# Mutations in a minibinder against a Streptomyces SH3 domain-containing protein

Target, an SH3 domain-containing protein from Streptomyces: MRKKVMGALSVVALAGLAFSSTPAVAAATAPSGDVSVSATCARGEKVKARESVKIRKTKSISGTALGLFPKGKTACSLKNEKAKWYDSKCGQGSDQFDYINYRGTKGWVPTTCIVLD

Starting minibinder: QEFPIDLSAFRGPDYPENYERIAAPLSEEELQELRAQLRQRYRESTDPQEKLAYRRFISFIVQNYGLAAAA

This is the structural model for those sequences.
């Protein structure tokens, strides 16, 4: 019965510890500031991309792309509007589009490609 | 204290009127609670059409009643 696999004590070895506590680590993290900015959407909803999707100038699944909203990233959705039906984007059909602001790029994405975060 | 939500009211071409009927008599505090409940139902739902309906209603509340995004 080797109960204490909590060899948690292995921690001790790395308790080296002292170094790590000073570091770097805490100070070197990206400033929380950008996280704070991404954590609050003053006038919308925070959304996450289910799949990488183009941010477009118009409410459509085709046409001029202004940028990319990468899978797993978050953005602020400023509004949701109806437009032309699309049969399948990101696994589902809909007539809904979200107008998002991803890192300063504003444009439309199919609502089926995002989730509320 | 959950609001009763009938998904048939959130679909179809006249759903903005149904949203207004539910939301208009509510105070700001009640609207924030409704939004929180809609977000919870959204997380729990496994039906994509149901999720889209909740998403649309949340957007309606936030946009038409000036609610700040909740944490």
């Amino acid at each position: 019965m080797r109960k204490k696999v909590m060899g948690a004590l292995s921690v001790v070895a790395l308790a080296g510890l002292a170094f790590s506590s000073t570091p770097a680590v805490a100070a070197a993290t990206a400033p929380s500031g950008d996280v704070s900015v991404s954590a609050t959407c003053a006038r919308g909803e925070k959304v996450k991309a289910r799949e990488s999707v183009k941010i477009r100038k118009t409410k459509s699944i085709s046409g001029t792309a202004l940028g990319l909203f990468p899978k797993g990233k978050t953005a602020c959705s400023l509004k949701n509007e109806k437009a032309k039906w699309y049969d399948s984007k990101c696994g589902q059909g809909s007539d809904q589009f979200d107008y998002i602001n991803y890192r300063g790029t504003k444009g439309w994405v199919p609502t089926t490609c995002i989730v509320l975060d | 204290q959950e609001f009763p939500i009938d998904l048939s009211a959130f679909r179809g071409p006249d759903y903005p009127e149904n949203y207004e009927r539910i939301a208009a008599p509510l105070s700001e505090e009640e609207l924030q609670e409704l939004r929180a409940q809609l977000r919870q139902r959204y997380r729990e739902s496994t039906d994509p059409q149901e999720k889209l309906a909740y998403r649309r209603f949340i957007s309606f509340i936030v946009q038409n009643y000036g609610l700040a995004a909740a944490a």

All structures and outcomes described here come from computational prediction and assessment of the interface, not from measurement.

## Trial 1: Y42H, L52E and A69P

With Y42H, L52E and A69P, the binder is predicted to bind worse than the starting design, which remains the running best. Originally, binder Y42 lies against target L116 and hydrogen-bonds to its backbone, binder L52 rests on target Q96 and T111, and binder A69 makes a backbone hydrogen bond with target C41. The variant cannot be placed reliably, so its contacts are unknown. A shorter ring at 42, a charge at 52 or proline's missing amide hydrogen at 69 could each be responsible.

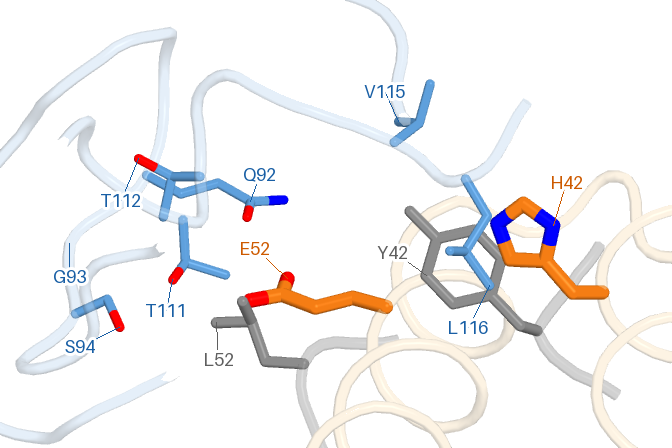
Binder L52E and Y42H near target T111, T112 and L116, with old side chains in gray, new ones in orange and target residues in blue. Dashes in these pictures mark polar contacts in a single prediction; a bond that most other predictions lack is treated as absent in the text.

## Trial 2: I58H and S59Y

The predicted effect of I58H and S59Y is negative. Both sit in binder helix 4, where I58 leans on target E45 and S59 only grazes target N80. No dependable pose emerges for the variant. Two rings may be too bulky for this stretch of the helix.

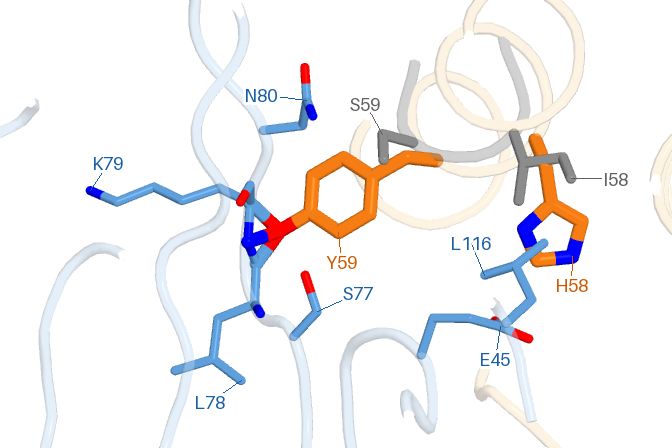
Binder S59Y and I58H with target E45, N80 and L116.

## Trial 3: L52F, R56I and S59F

Combining L52F, R56I and S59F makes the design less likely to bind, by the model. In the running best, binder R56 forms a salt bridge with target D95, which isoleucine cannot do. The phenylalanines also add bulk to helix 4 where it faces target T111 and N80. The variant's placement is uncertain, so these explanations remain inferences.

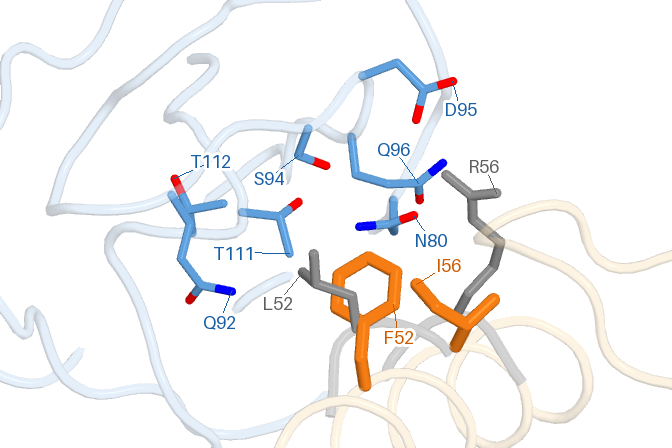
Binder L52F and R56I with target D95, Q96 and T111.

## Trial 4: Y42L, L52T and Q63M

The variant carrying Y42L, L52T and Q63M is predicted to bind worse. Binder Y42 and Q63 originally hydrogen-bond to the target backbone at L116 and L78, respectively, and leucine and methionine are poor substitutes for such polar groups. Threonine at binder position 52 also offers less nonpolar surface to target T111. The model finds no convincing arrangement from which to tell these possibilities apart.

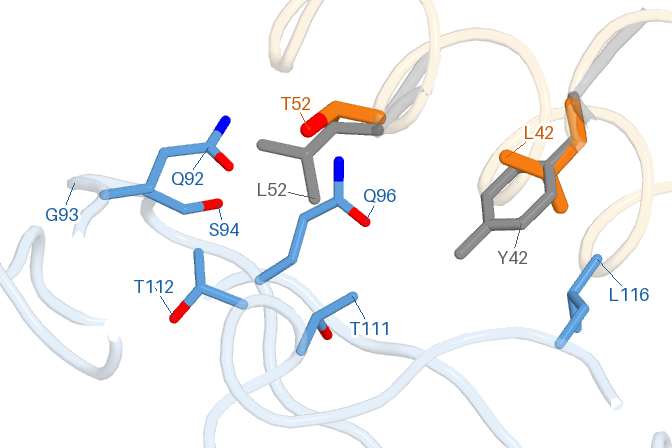
Binder L52T and Y42L near target Q96, T111 and L116, with the variant superposed on the earlier design's pose.

## Trial 5: R35D, L52I and R56Y

Together, R35D, L52I and R56Y have a negative predicted effect. Binder R35 and R56 pair with target E45 and D95 in the running best. The mutations remove both positive charges and put an acid where R35 met E45, which may be repulsive. Isoleucine also changes the shape at position 52. How the variant would sit is unresolved.

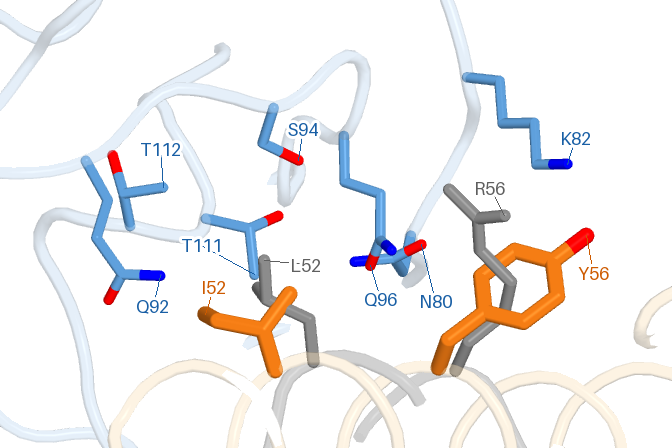
Binder L52I and R56Y with target N80, Q96 and T111.

## Trial 6: Y42F, I58Y and Q63S

By the model, Y42F, I58Y and Q63S leave the binder less likely to bind. Phenylalanine lacks the hydroxyl of binder Y42, tyrosine puts a large ring where binder I58 meets target E45, and serine may be too short to reach target L78 as binder Q63 does. Without a trustworthy pose, no single mutation can be blamed.

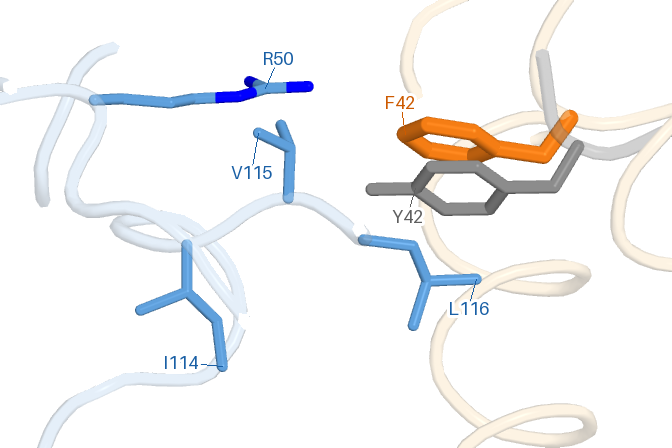
Binder Y42F beside target I114, V115 and L116.

## Trial 7: A70P and A71Q

A70P and A71Q leave predicted binding essentially unchanged, and neither is kept. Both alanines lie in the binder's C-terminal tail and make no lasting contact with the target. The new P70 just brushes target T40 and C41, while Q71 stays free, consistent with a peripheral role for the tail.

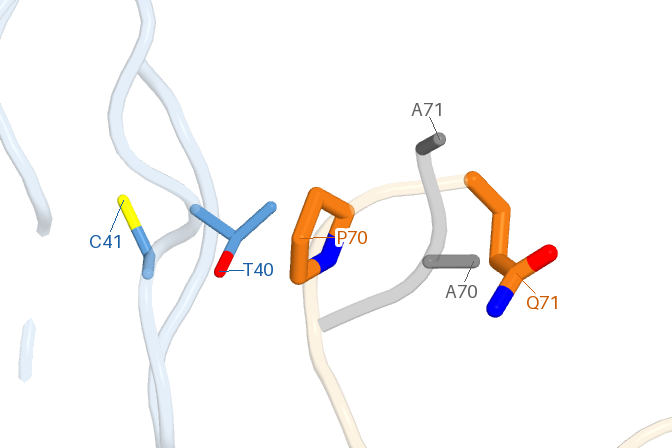
Binder A70P and A71Q near target T40 and C41.

## Trial 8: Y42L and P48I

Introducing Y42L and P48I gives a design predicted to bind worse. Leucine cannot reproduce the side-chain hydrogen bonding of binder Y42 near target L116. Binder P48, early in helix 4, originally contacts target Q92 and bonds to it through the backbone, and replacing its rigid ring may disturb that geometry. The variant has no well-defined position on the target.

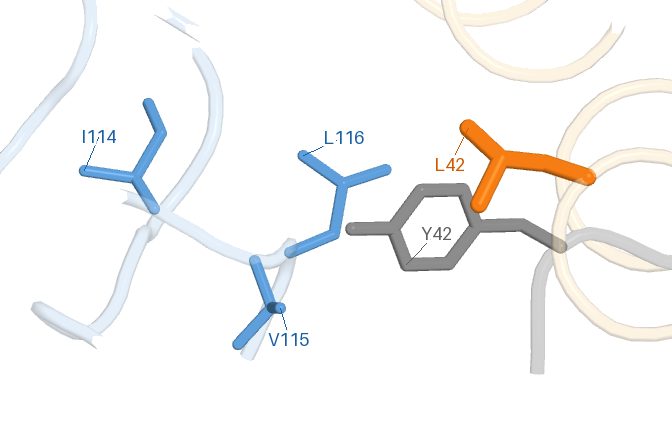
Binder Y42L with target I114, V115 and L116.

## Trial 9: P16E and R55H

With P16E and R55H, the design is predicted to bind far better and becomes the running best. Binder position 16, in helix 2, engages the target in neither form. In helix 4, binder R55 had a salt bridge with target D98, a hydrogen bond to target S77 and contact with target L116. H55 instead hydrogen-bonds to D98 and nestles among target D98, T111, I114 and L116, while binder A69 loses contact with target C41.

The compact ring seems to suit this partly nonpolar site, filling it while still giving the acid a partner. That makes R55H the likelier cause, although it is not tested alone.

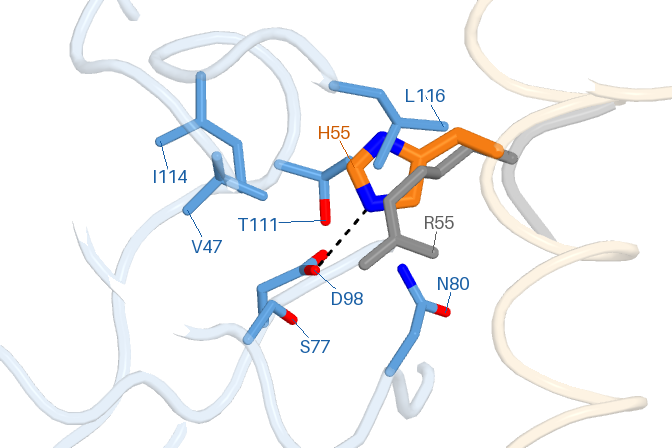
Binder R55H among target D98, T111, I114 and L116.

## Trial 10: R35K and H55R

R35K and H55R have a strongly negative predicted effect, and the running best stands. Binder K35 preserves the salt bridge with target E45. Binder R55 recovers its earlier bonds to target S77 and D98 but gives up histidine's contacts with target T111 and I114. Since binder E16 is still present, this supports the idea that the fit at 55 matters more than a salt bridge there, though R35K may contribute.

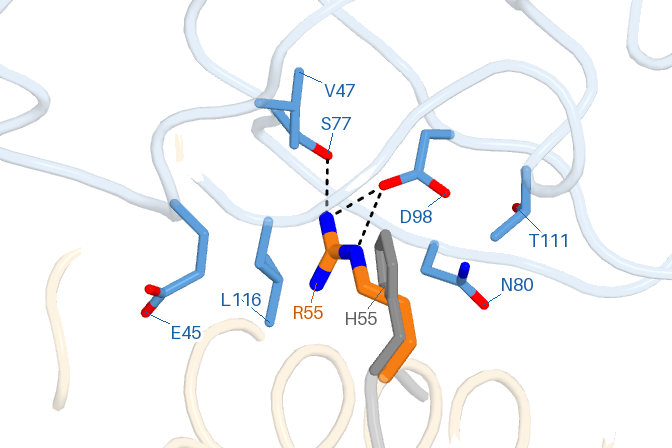
Binder H55R with target S77, D98, T111 and L116.

## Trial 11: F60Y and A71Q

The pair F60Y and A71Q makes the design more likely to bind, by the model, and both are carried forward. Binder position 60, in helix 4, has no persistent target contact before or after, and the previously free tail position 71 now skims target T40. The pose shifts, but these contacts do not explain the gain. A71Q also appeared in the neutral trial 7, with a different partner and background.

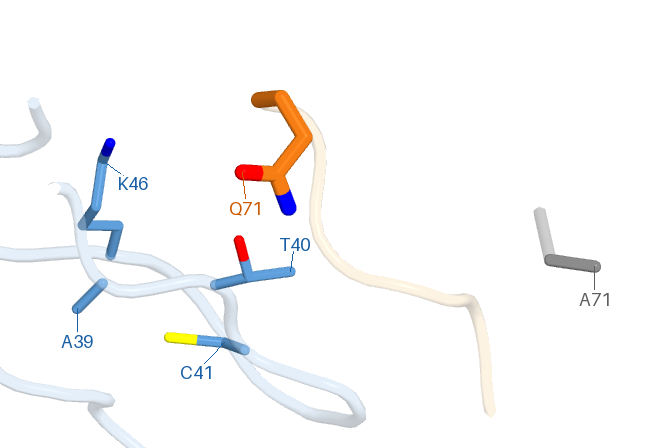
Binder A71Q near target T40 and C41, with the earlier binder superposed on the new pose.

## Trial 12: Q40R and H55Y

A design with Q40R and H55Y is predicted to bind far worse. Binder position 40 stays clear of the target. Like histidine, binder Y55 hydrogen-bonds to target D98 and touches T111 and L116, but it contacts target V47 in place of I114. Binder L52 loses its backbone hydrogen bond to target Q96, while binder R56 gains a bond to Q96 and binder R39 gains contact with L116. The larger ring may be forcing a less favorable fit, though an effect of Q40R is not excluded.

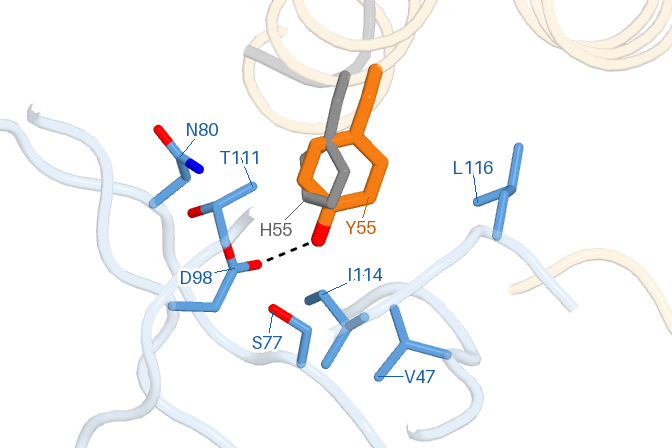
Binder H55Y with target V47, D98, I114 and L116.

## Trial 13: E33A, A53L and I58V

The predicted effect of E33A, A53L and I58V is positive, and this variant becomes the running best. Binder positions 33 and 53 make no regular target contact in either design. Binder V58 keeps isoleucine's contact with target E45 and also meets target L116. A smaller side chain may let helix 4 settle closer, which would fit the poorer predictions with histidine or tyrosine here. The other two mutations could also act through the binder's own fold.

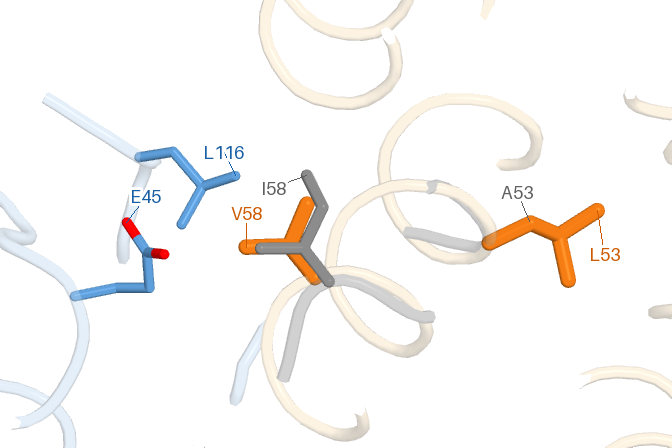
Binder I58V and A53L, shown with target E45 and L116.

## Trial 14: N64R and A68P

N64R and A68P make no appreciable difference to predicted binding and are not retained. Neither residue at binder position 64 engages the target. In the tail, A68 lightly touches target A42, and P68 extends this faint contact to target G44. Binder A69 regains contact with target C41 as binder S59 loses target N80, changes that may offset each other.

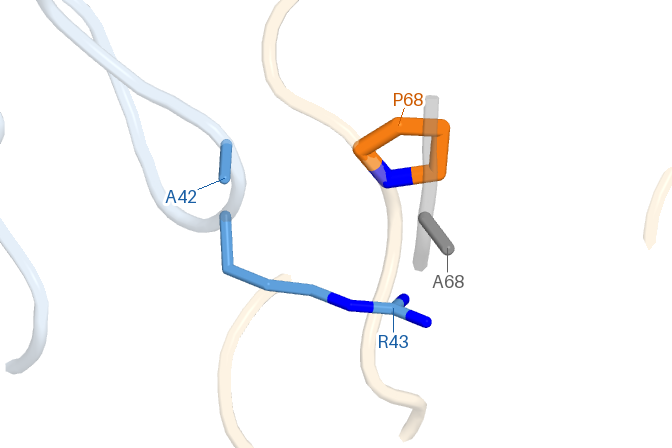
Binder A68P near target A42 and R43.

## Trial 15: Y42F and S59N

With Y42F and S59N, the binder is much less likely to bind, by the model. Binder F42 still lies against target V115 and L116 but lacks tyrosine's hydrogen bond to the L116 backbone. Binder N59 keeps serine's contact with target N80 and adds a hydrogen bond to target S77. Elsewhere, binder L52 loses its backbone bond to target Q96, and binder R56 loses its salt bridge with target D95. The new bond apparently does not compensate for these losses.

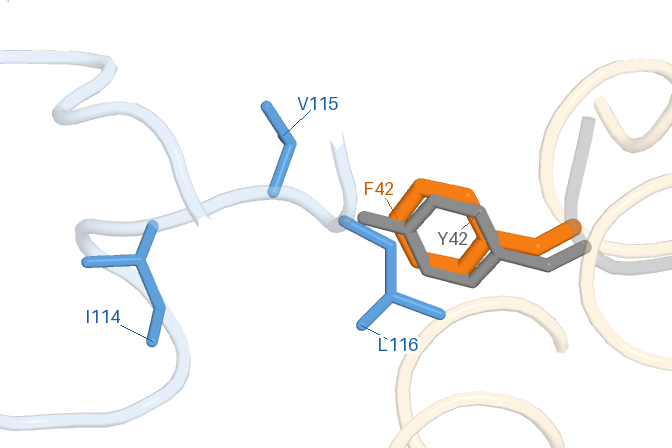
Binder Y42F against target I114, V115 and L116.

## Trial 16: Y42F and V62I

Pairing Y42F with V62I yields a design predicted to bind worse. Binder I62 covers target G44 and E45 just as valine does. Binder F42 again lacks the hydrogen bond to target L116, and the links from binder L52 and R56 to target Q96 and D95 again disappear. The same losses with a different companion mutation point to Y42F, suggesting that the hydroxyl helps hold the wider interface in register.

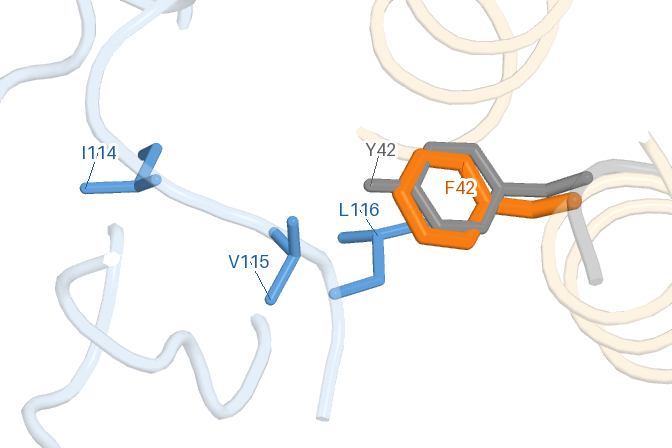
Binder Y42F next to target V115 and L116.

## Trial 17: T46R, A68P and A70P

Predicted binding stays about the same with T46R, A68P and A70P, so the running best is unchanged. Binder position 46, in the loop between helices 3 and 4, remains out of contact. Binder P68 only grazes target A42, as alanine does, while the previously free position 70 now rests against target E45. This added tail contact brings no evident benefit.

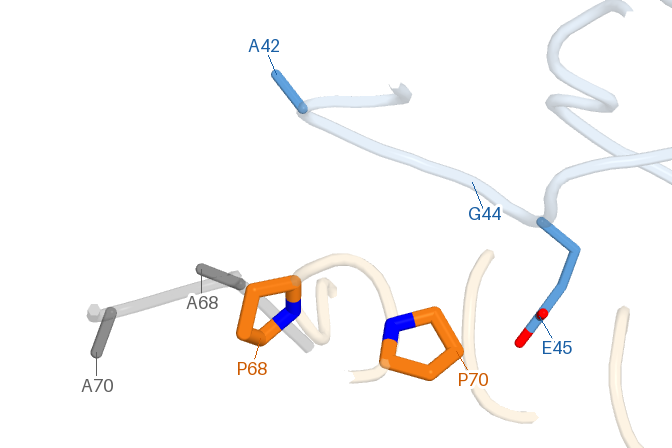
Binder A68P and A70P near target A42, G44 and E45, with the earlier binder superposed on the new pose.

## The final design and what the target favors

The best design overall comes from trial 13 and carries P16E, E33A, A53L, R55H, I58V, F60Y and A71Q. It is predicted to bind far better than the starting design, with a confidently modelled interface.

Final minibinder: QEFPIDLSAFRGPDYEENYERIAAPLSEEELQALRAQLRQRYRESTDPQEKLLYHRFVSYIVQNYGLAAAQ

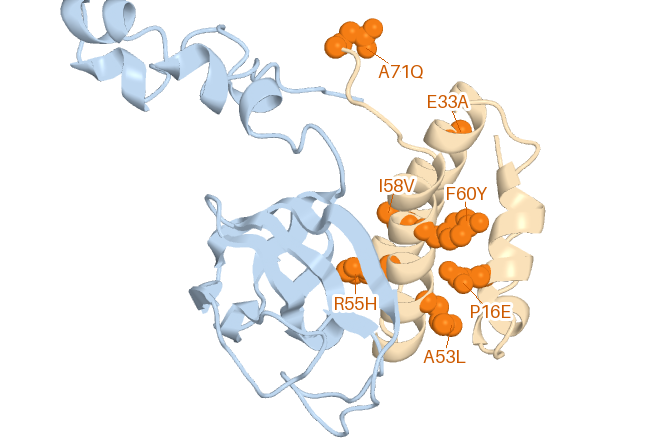
The final complex, with the target in pale blue, the binder in pale orange and side chains that differ from the start as orange spheres.

The predictions favor an interface built from binder helices 3 and 4 around target L116. Binder position 55 is best served by histidine, which hydrogen-bonds to target D98 while fitting against T111, I114 and L116. Position 42 favors tyrosine, whose ring covers target V115 and L116 and whose hydroxyl appears to anchor it to the target backbone.

Around these, the favored design has positive side chains facing the target's acids: binder R35 and R39 at E45, and binder R56 at D95. Modest side chains fill the rest, with binder L52 against target T111 and T112, V58 and V62 along target E45, and S59 at target N80. Binder Q63 lies beside target K79.

The predictions argue against arginine or tyrosine at binder position 55, replacing Y42 or L52, large rings at 58 and 59, and removing the positive charges at 35 and 56. Prolines at tail positions 68 and 70 bring no predicted gain. Because every trial combines mutations, these preferences are inferences, best supported at positions 42 and 55.